Designing a minibinder against NanQ

An aspartate stood out on this site, a negative charge on a helix face otherwise lined largely with threonine, leucine and alanine. The target was N-acetylneuraminate anomerase NanQ, and the binder was a helical miniprotein of 72 residues. All the structures and effects described here were computed, with each predicted complex judged at its interface, and nothing was measured.

Target sequence: MMMGEVQSLPSAGLHPALQDALTLALAARPQEKAPGRYELQGDNIFMNVMTFNTQSPVEKKAELHEQYIDIQLLLNGEERILFGMAGTARQCEEFHHEDDYQLCSTIDNEQAIILKPGMFAVFMPGEPHKPGCVVGEPGEIKKVVVKVKADLMA

Starting binder: QRRRVRRELRRLHRRILRVMKKNGYSPKAIAALDRLYRAAMRAVPSDPRMSPDAFFASFLRSIRRLFFGDSI

Folding the sequences together gives this model.
């Protein structure tokens, strides 16, 4: 896991493939797009634009992926994301191969980050995360989740 | 090494350009991208201390600043 801000540019540490994917997503004007899936480079890089109200963490399950890396970029509102290291998800349900996800009940040694507009977080395959959590009170957010095929990192 | 770096810069430019044209960017915005690309091509590093990855990161950061500096 790493986090950053599109406006504040430490150049070190983010793999070029992830910087490329972030740049393509921004060029696609996600703030002006309706919720939905948008291809940036076929199935290798795509983005999901989403709008919803944040919820209490206890009402949500953790998720993880195997084939794609997540770049979770917040456009509007405030979002808490709970997460853990790879291998810390517990009480996991069946893996859904068609949509590349698995839901799990808990995360051992759970950590938290708070995103504000223009901030992003990167979750690698196997890193459990619970996005869309309240910071204080429930509120509407707009975000984009950029999906990057993990084999582009090889 | 310079030939490989130049080839990758051209690939990055083409992909970003395609997305920008698909998303209604003006000819002025396309020209600005072109200027950044040409400057990057001229500045391909000969300094052995700068890695190609750091160079690509800097180029992509300049694009983000140009188009997205005030939009969020």
């Amino acid at each position: 896991m790493m986090m950053g801000e599109v406006q504040s540019l430490p150049s070190a540490g983010l793999h070029p493939a992830l910087q490329d994917a972030l740049t393509l997503a921004l060029a696609a004007r996600p703030q002006e797009k309706a919720p939905g899936r948008y291809e940036l480079q076929g199935d290798n890089i795509f983005m999901n634009v989403m709008t919803f109200n944040t919820q209490s963490p206890v009402e949500k399950k953790a998720e993880l992926h195997e084939q794609y890396i997540d770049i979770q970029l917040l456009l509007n509102g405030e979002e808490r994301i709970l997460f853990g290291m790879a291998g810390t998800a517990r009480q996991c349900e069946e893996f859904h191969h068609e949509d590349d996800y698995q839901l799990c009940s808990t995360i051992d040694n759970e950590q938290a980050i708070i995103l504000k507009p223009g901030m992003f977080a990167v979750f690698m395959p196997g890193e459990p995360h619970k996005p869309g959590c309240v910071v204080g009170e429930p509120g509407e957010i707009k975000k984009v989740v950029v999906k990057v095929k993990a084999d582009l990192m090889a | 090494q310079r030939r490989r770096v130049r080839r990758e810069l051209r690939r990055l430019h083409r992909r970003i350009l395609r997305v920008m044209k698909k998303n209604g960017y003006s000819p002025k915005a396309i020209a600005a991208l072109d200027r950044l690309y040409r400057a990057a091509m001229r500045a391909v590093p000969s300094d052995p201390r700068m890695s190609p990855d750091a160079f690509f990161a800097s180029f992509l950061r300049s694009i983000r600043r140009l188009f997205f500096g005030d939009s969020i």

That aspartate, the target's Asp20, formed a salt bridge with Arg15 in the binder's first helix. Further along that helix, Ile16, Val19 and Asn23 lay against the target's Thr23, Leu24, Ala27 and Ala28, and the binder's Tyr25 reached in from the following loop. The binder's third helix ran between the target helix and the target's N-terminal loop. Every mutation below was in the binder, and each variant was compared with the parent, meaning the best design up to that point.

1. Arg61Ala + Arg65Ile + Phe68Trp ranked higher than the starting design and became the parent. At position 68, phenylalanine had touched only the target's Leu26, whereas tryptophan also reached Val6, Gln7, Leu75, Pro117 and Gly118. Ala61 stayed against the target's Leu9 but gave up the arginine's hydrogen bond to Ser11, and Ile65 packed on the target's Gln7 where arginine had met Leu9. A larger ring filling a mostly nonpolar patch seemed the likeliest explanation, although the three mutations were not separated.

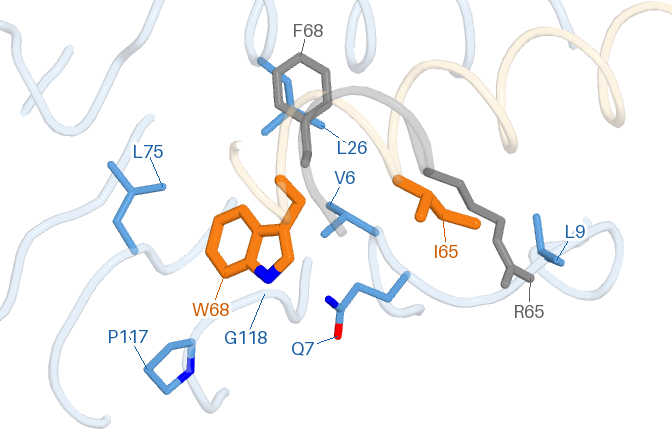
Phe68Trp and Arg65Ile near the target's Val6, Gln7, Leu26, Leu75 and Pro117, with old side chains in gray, new ones in orange and target residues in blue. In every panel, a dashed line is a polar contact in that particular model; only those that persist from model to model count as bonds in the text.

2. Arg15Lys + Tyr25Ile + Ser62Arg ranked far lower, and the parent stayed. Lys15 preserved the salt bridge to the target's Asp20 and the hydrogen bond to Gln41, while position 62 had no steady contact either way. The clearer change was in the loop. Tyr25 had hydrogen bonded to the backbone of the target's Ala27 and packed on Ala27 and Arg29, but isoleucine kept only the Arg29 contact. The binder's Asn23 also lost a backbone hydrogen bond to Arg29, and its Leu12 and Leu60 came off Asp20. A loosened loop may have accounted for part of the drop.

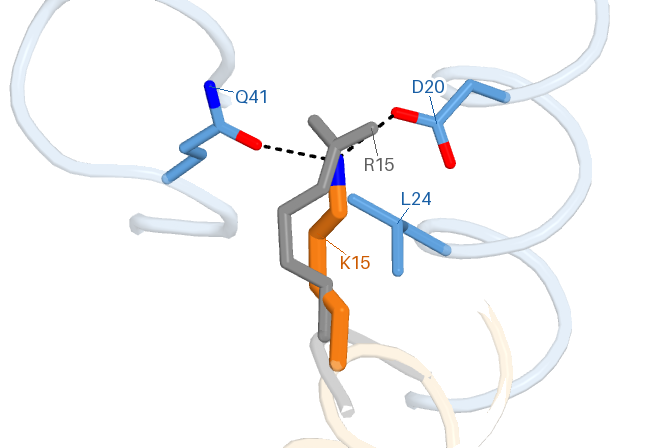
Arg15Lys beside the target's Asp20, Leu24 and Gln41.

3. With Arg15Met + Ile16Leu + Tyr25Phe, the design ranked far lower and was dropped. It could not be placed reliably on the target, so there were no new contacts to read. Methionine lacked the charge that had paired with the target's Asp20, phenylalanine lacked the hydroxyl for bonding to Ala27, and leucine reshaped the side chain that had rested on Thr23. Any of these could have contributed.

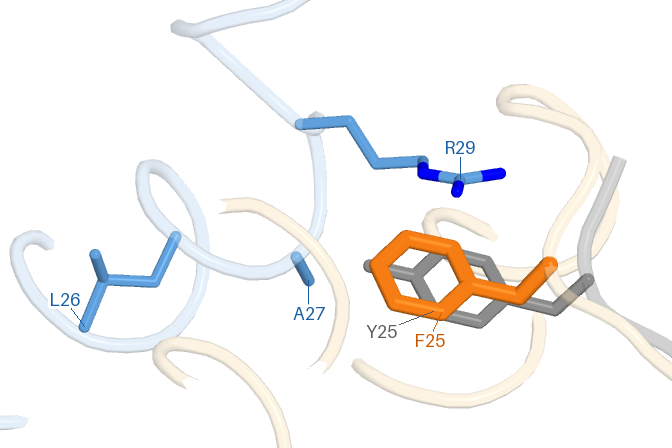
Tyr25Phe with the target's Leu26, Ala27 and Arg29.

4. Tyr25Phe + Phe55Val + Ala57Ser also ranked far below the parent. Phe25 still packed on the target's Ala27 and Arg29, but the hydrogen bond to the Ala27 backbone was gone, and the binder's Trp68 lost the target's Leu26. Gains included a hydrogen bond from Ser57 to the target's Gln19 and a salt bridge from the binder's Asp70 to Arg29. Position 55 made no steady target contact, so shrinking it might have disturbed the binder's own core. The missing hydroxyl was another plausible cause.

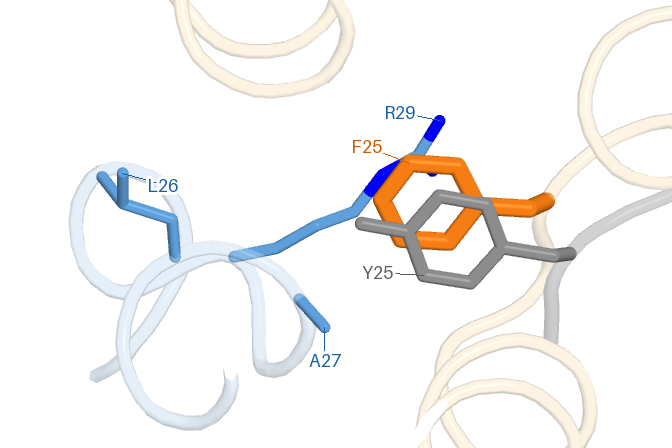
Tyr25Phe against the target's Leu26, Ala27 and Arg29.

5. Tyr25Glu + Arg64Lys + Ile65Val ranked far lower and was not kept. The prediction gave no trustworthy binding arrangement. In the parent, Arg64 had lain along the target's Leu22, Thr23 and Leu26, and Ile65 against Gln7, so both swaps altered existing contacts. Glutamate looked the more drastic change, since it had no ring and, when charged, could not donate a hydrogen bond to a backbone carbonyl.

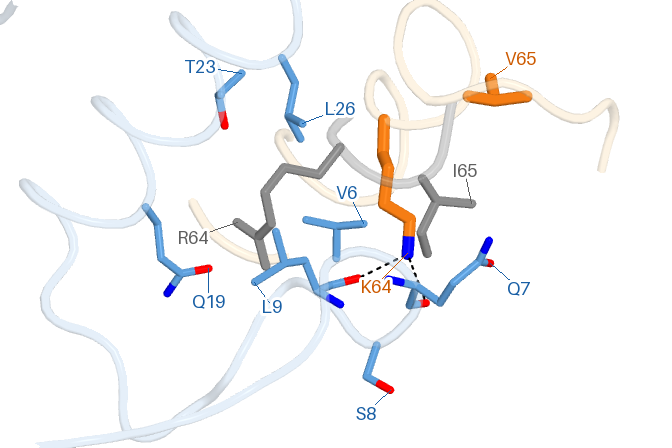
Arg64Lys and Ile65Val near the target's Gln7, Leu9, Thr23 and Leu26.

6. Asn23Gln + Gly24Trp + Tyr25Leu ranked far lower, leaving the parent in place. Here too the docking was uncertain. These residues formed the turn out of the first helix, where Asn23 had packed on the target's Ala28 and hydrogen bonded to Arg29 and Lys33. Glycine at a helix end often adopts backbone angles that other residues tolerate poorly, so tryptophan may have distorted the turn. Leucine also removed the hydrogen bond donor at position 25.

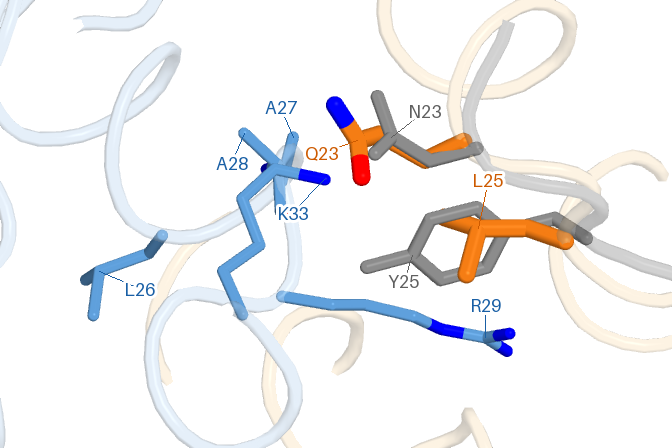
Asn23Gln and Tyr25Leu, laid onto the parent's pose, beside the target's Ala27, Ala28, Arg29 and Lys33.

7. Arg15Thr + Ser62Met + Ile65Phe ranked lower and was set aside. Thr15 still touched the target's Leu24, but it made neither the salt bridge to Asp20 nor the hydrogen bond to Gln41. Phe65 packed on the target's Gln7 as isoleucine had, and Met62 found no steady partner. The contacts therefore pointed to position 15, where a short, neutral side chain probably could not stand in for a long, positive one.

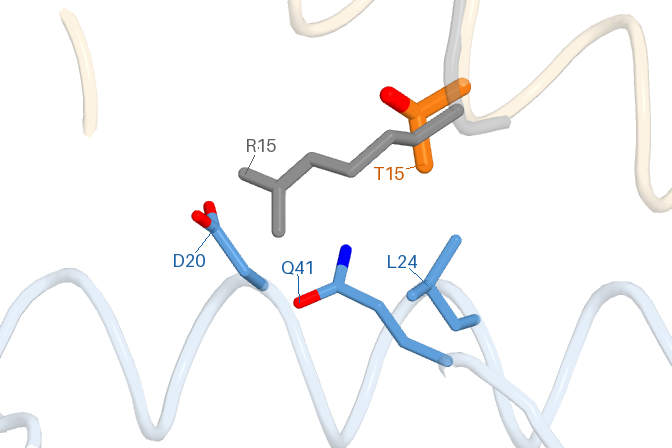
Arg15Thr facing the target's Asp20, Leu24 and Gln41.

8. Ile72Gln, on its own, ranked higher and was carried forward. Isoleucine at the binder's C-terminus had made no steady contact, and glutamine only grazed the target's Gln31. Elsewhere, the binder's Gly24 gained a backbone hydrogen bond to the target's Arg29, while its Leu12 slipped off Asp20. A polar residue may have suited an exposed chain end better, but the contacts did not clearly explain the gain.

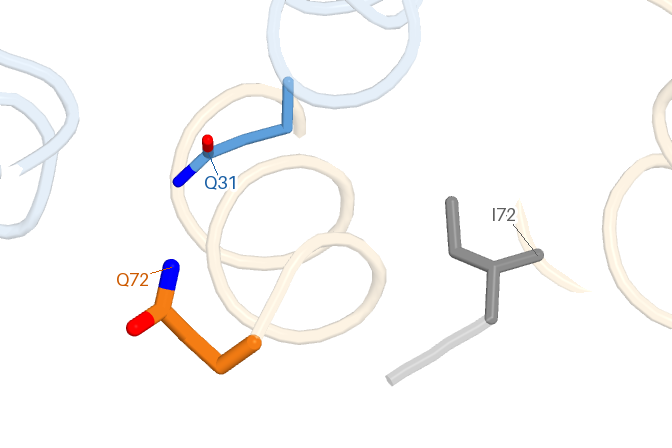
Ile72Gln near the target's Gln31, with the old binder laid onto the new pose.

9. Ser58Pro + Arg64Glu + Ser71Gly ranked far below the new parent and was discarded. Glu64 packed on the target's Leu9, Thr23 and Leu26 and hydrogen bonded to Thr23, but lacked the arginine's contacts with Ser11 and Leu22. The binder's Ile65 also left the target's Leu9. Pro58 had no steady contact, and Gly71 only brushed the target's Gln31 and Glu32. Proline and glycine both tend to destabilize helices, so damage to the third helix could have mattered as much as the charge reversal.

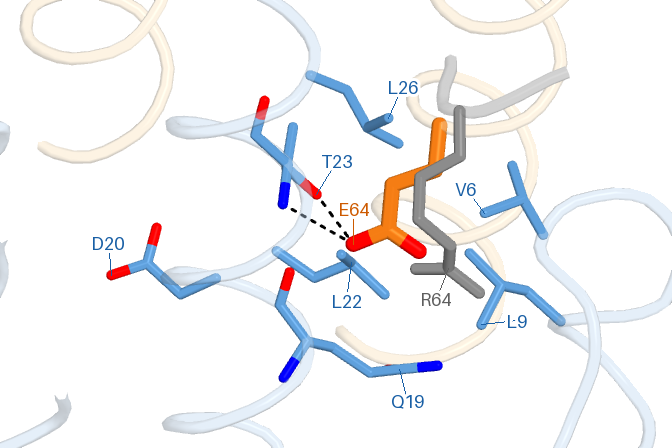
Arg64Glu among the target's Leu9, Leu22, Thr23 and Leu26.

10. Leu12His + Asn23Asp + Ser62Gly ranked lower, so the parent was retained. The binder docked in a different orientation. Its Asp23 made a backbone hydrogen bond to the target's Asn53, in place of the asparagine's contacts with Ala28, Arg29 and Lys33. His12 and Gly62 made no steady contacts, replacing residues that had been marginal already. The neutral amide may have helped hold the original arrangement, though it was not tested alone.

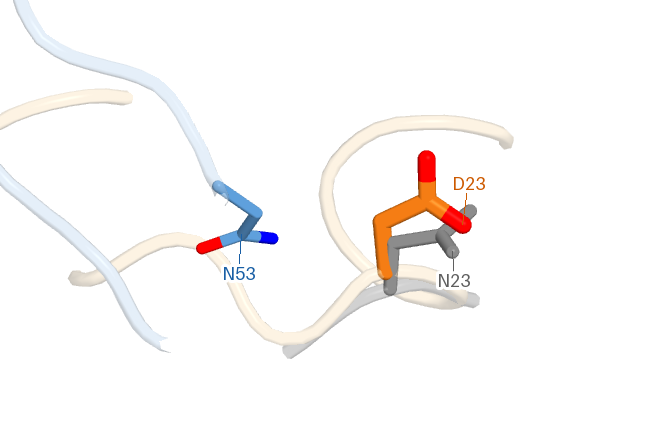
Asn23Asp by the target's Asn53, with the old binder laid onto the new pose.

11. Ala61Trp ranked about level with the parent and was not adopted. Alanine had touched just the target's Leu9, while tryptophan spread over Gln7, Ser8, Leu9 and Pro10 and hydrogen bonded to the backbone of Gln7 and Ser8. The binder's Arg64 gained a hydrogen bond to the target's Thr23, and Ile65 lost Leu9. There was evidently room for a large ring here, but covering more of this loop brought no net predicted benefit.

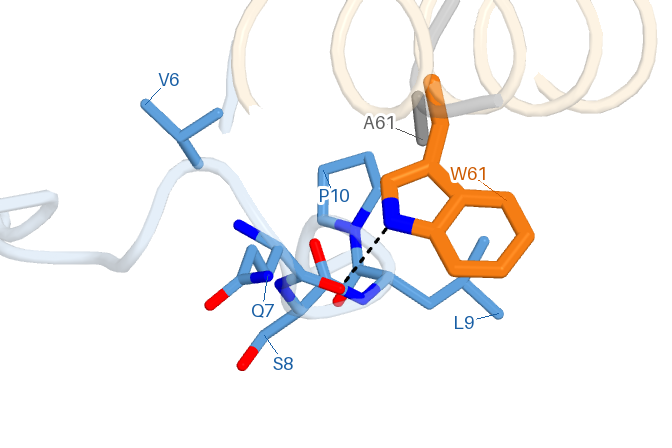
Ala61Trp along the target's loop from Val6 to Pro10.

12. The single mutation Leu60Ile ranked lower and was rejected. Leucine had packed on the target's Gln19 and Thr23, whereas isoleucine reached only Gln19. Since the two are isomers, shape was the probable cause. Isoleucine branches right next to the backbone, which changes where its bulk sits and makes it somewhat less comfortable in a helix.

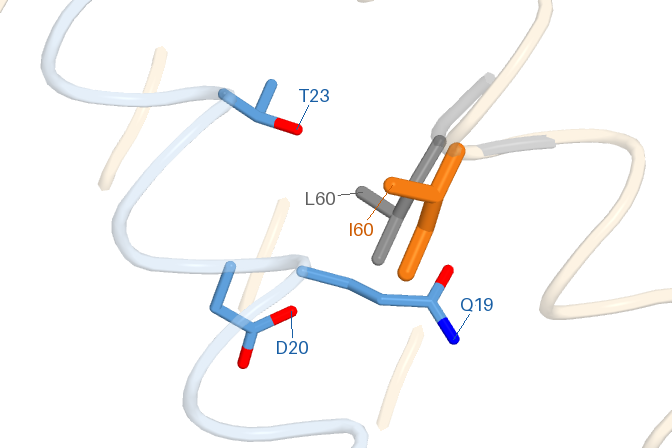
Leu60Ile opposite the target's Gln19, Asp20 and Thr23.

13. Arg15Leu + Arg64Leu + Asp70Glu ranked far lower, and the parent stood. Leu15 merely skimmed the target's Leu24 and Gln41, losing the bonds to Asp20 and Gln41, although the binder's Arg11 took over a salt bridge to Asp20. Leu64 packed on the target's Leu9, Leu22, Thr23 and Leu26 without the hydrogen bond to Ser11, and the binder's Ala61 and Ile65 both lost Leu9. Glu70 did not keep the aspartate's salt bridge to the target's Arg29. With so much changed, the substitute pairing at Asp20 apparently could not compensate.

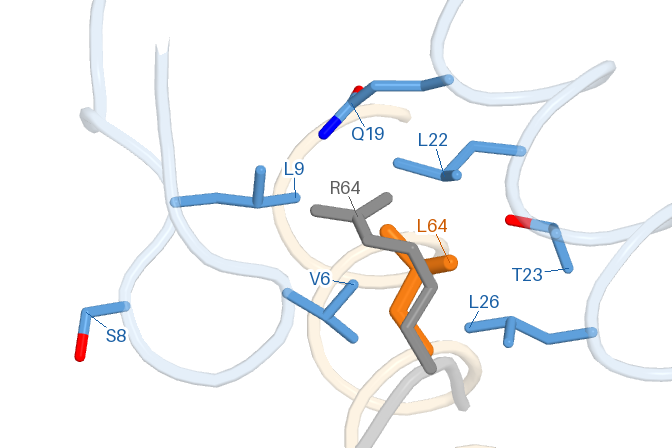
Arg64Leu near the target's Leu9, Leu22, Thr23 and Leu26.

14. Ala57Ile + Leu60Phe + Phe67Met ranked lower and went no further. Ile57 packed on the target's Pro10 and Gln19, Phe60 added Asp20 to leucine's contacts, and Met67 added Thr23 to the Leu26 and Ala27 that phenylalanine had covered. The binder's Tyr25 even gained a hydrogen bond to the backbone of the target's Leu26. These contacts did not explain the drop, though extra bulk at positions 57 and 60 may have fitted less comfortably.

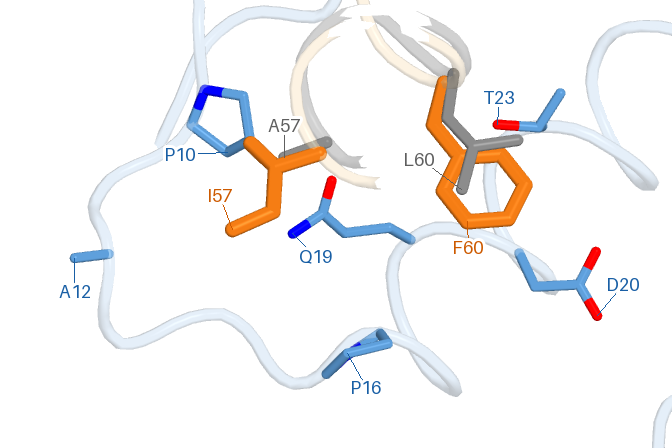
Leu60Phe and Ala57Ile beside the target's Pro10, Gln19, Asp20 and Thr23.

15. For Leu12Arg + Leu60Phe + Ala61Glu, the ranking was far lower, and the parent was unchanged. Arg12 packed on the target's Pro16, hydrogen bonded to Gln19 and formed a salt bridge with Asp20, but the whole binder shifted. Phe60 lay on the target's Leu14, Gln19 and Leu22, away from Thr23, while Glu61 stayed on Leu9. The binder's Val19 moved from the target's Ala27 and Ala28 toward Leu24 and Gln41, and its Asn23 lost Ala28. An attractive new charge pair seemed to have come at the expense of the fit further along the helix.

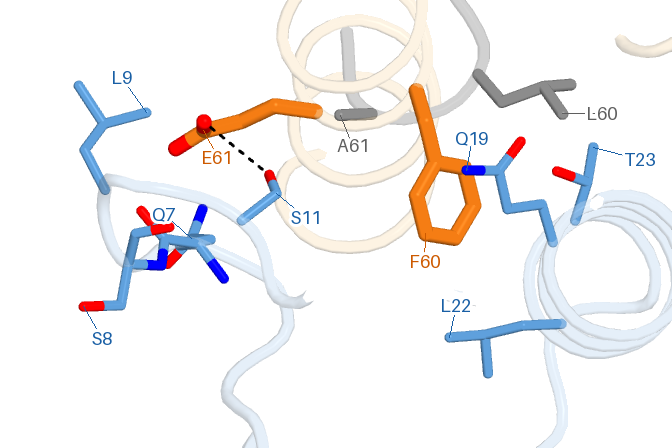
Leu60Phe and Ala61Glu near the target's Leu9, Gln19, Leu22 and Thr23.

16. Tyr25His + Ala57Ser + Arg64Ala ranked higher and replaced the parent. His25 kept the hydrogen bond to the backbone of the target's Ala27 and the packing on Arg29, though not the packing on Ala27. Like tyrosine, and unlike the other replacements tried there, it offered a ring with a hydrogen bond donor. Ser57 bonded to the backbone of the target's Leu14, where alanine had only grazed Gln19. Ala64 touched just the target's Thr23, and the binder's Leu60 traded packing on Thr23 for a backbone hydrogen bond to it. The small alanine may have let the helices sit closer, but no mutation could be credited alone.

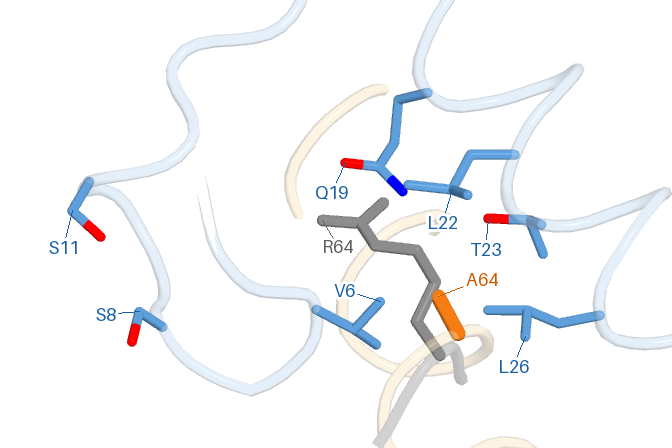
Arg64Ala near the target's Ser11, Leu22, Thr23 and Leu26.

Variant 16 was the best design overall, ranking far higher than the start, with a confidently predicted interface. It carried Tyr25His + Ala57Ser + Arg61Ala + Arg64Ala + Arg65Ile + Phe68Trp + Ile72Gln.

Final binder: QRRRVRRELRRLHRRILRVMKKNGHSPKAIAALDRLYRAAMRAVPSDPRMSPDAFFSSFLASIAILFWGDSQ

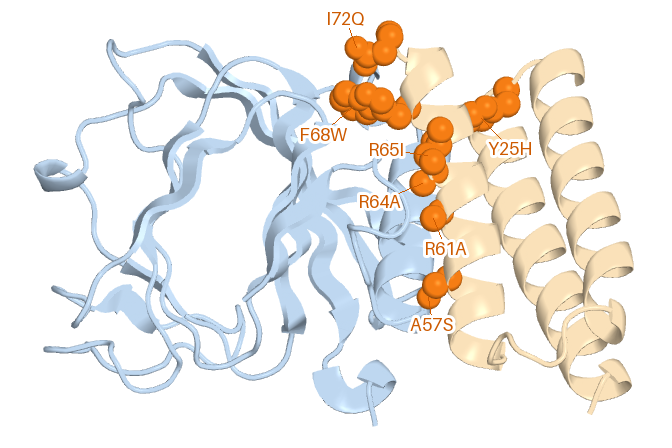
The whole final complex, with the target in pale blue, the binder in pale orange and side chains that differ from the start as orange spheres.

The predictions favored a binder that held the target helix with polar anchors and nonpolar packing between them. One anchor was a long, positive side chain at position 15, paired with the target's Asp20 and Gln41. The other was the turn formed by Asn23, Gly24 and a hydrogen-bonding ring at 25, either histidine or tyrosine, facing the target's Ala27 backbone, Arg29 and Lys33. The binder's Ile16, Val19, Leu60, Ile63 and Phe67 covered the target helix from Gln19 to Ala28, with leucine preferred to isoleucine at 60. Trp68 occupied the patch around the target's Val6, Leu75 and Pro117, next to Ile65 on Gln7 and Leu9. Small residues sufficed at 57, 61 and 64, and glutamine was favored at 72.

The predictions disfavored designs with a neutral residue at 15, no donor at 25, an altered Asn23, phenylalanine at 60, or new proline or glycine in the third helix, although that evidence all came from combined mutations. Extra contacts alone were a poor guide, and the higher-ranking designs were those that kept both anchors seated.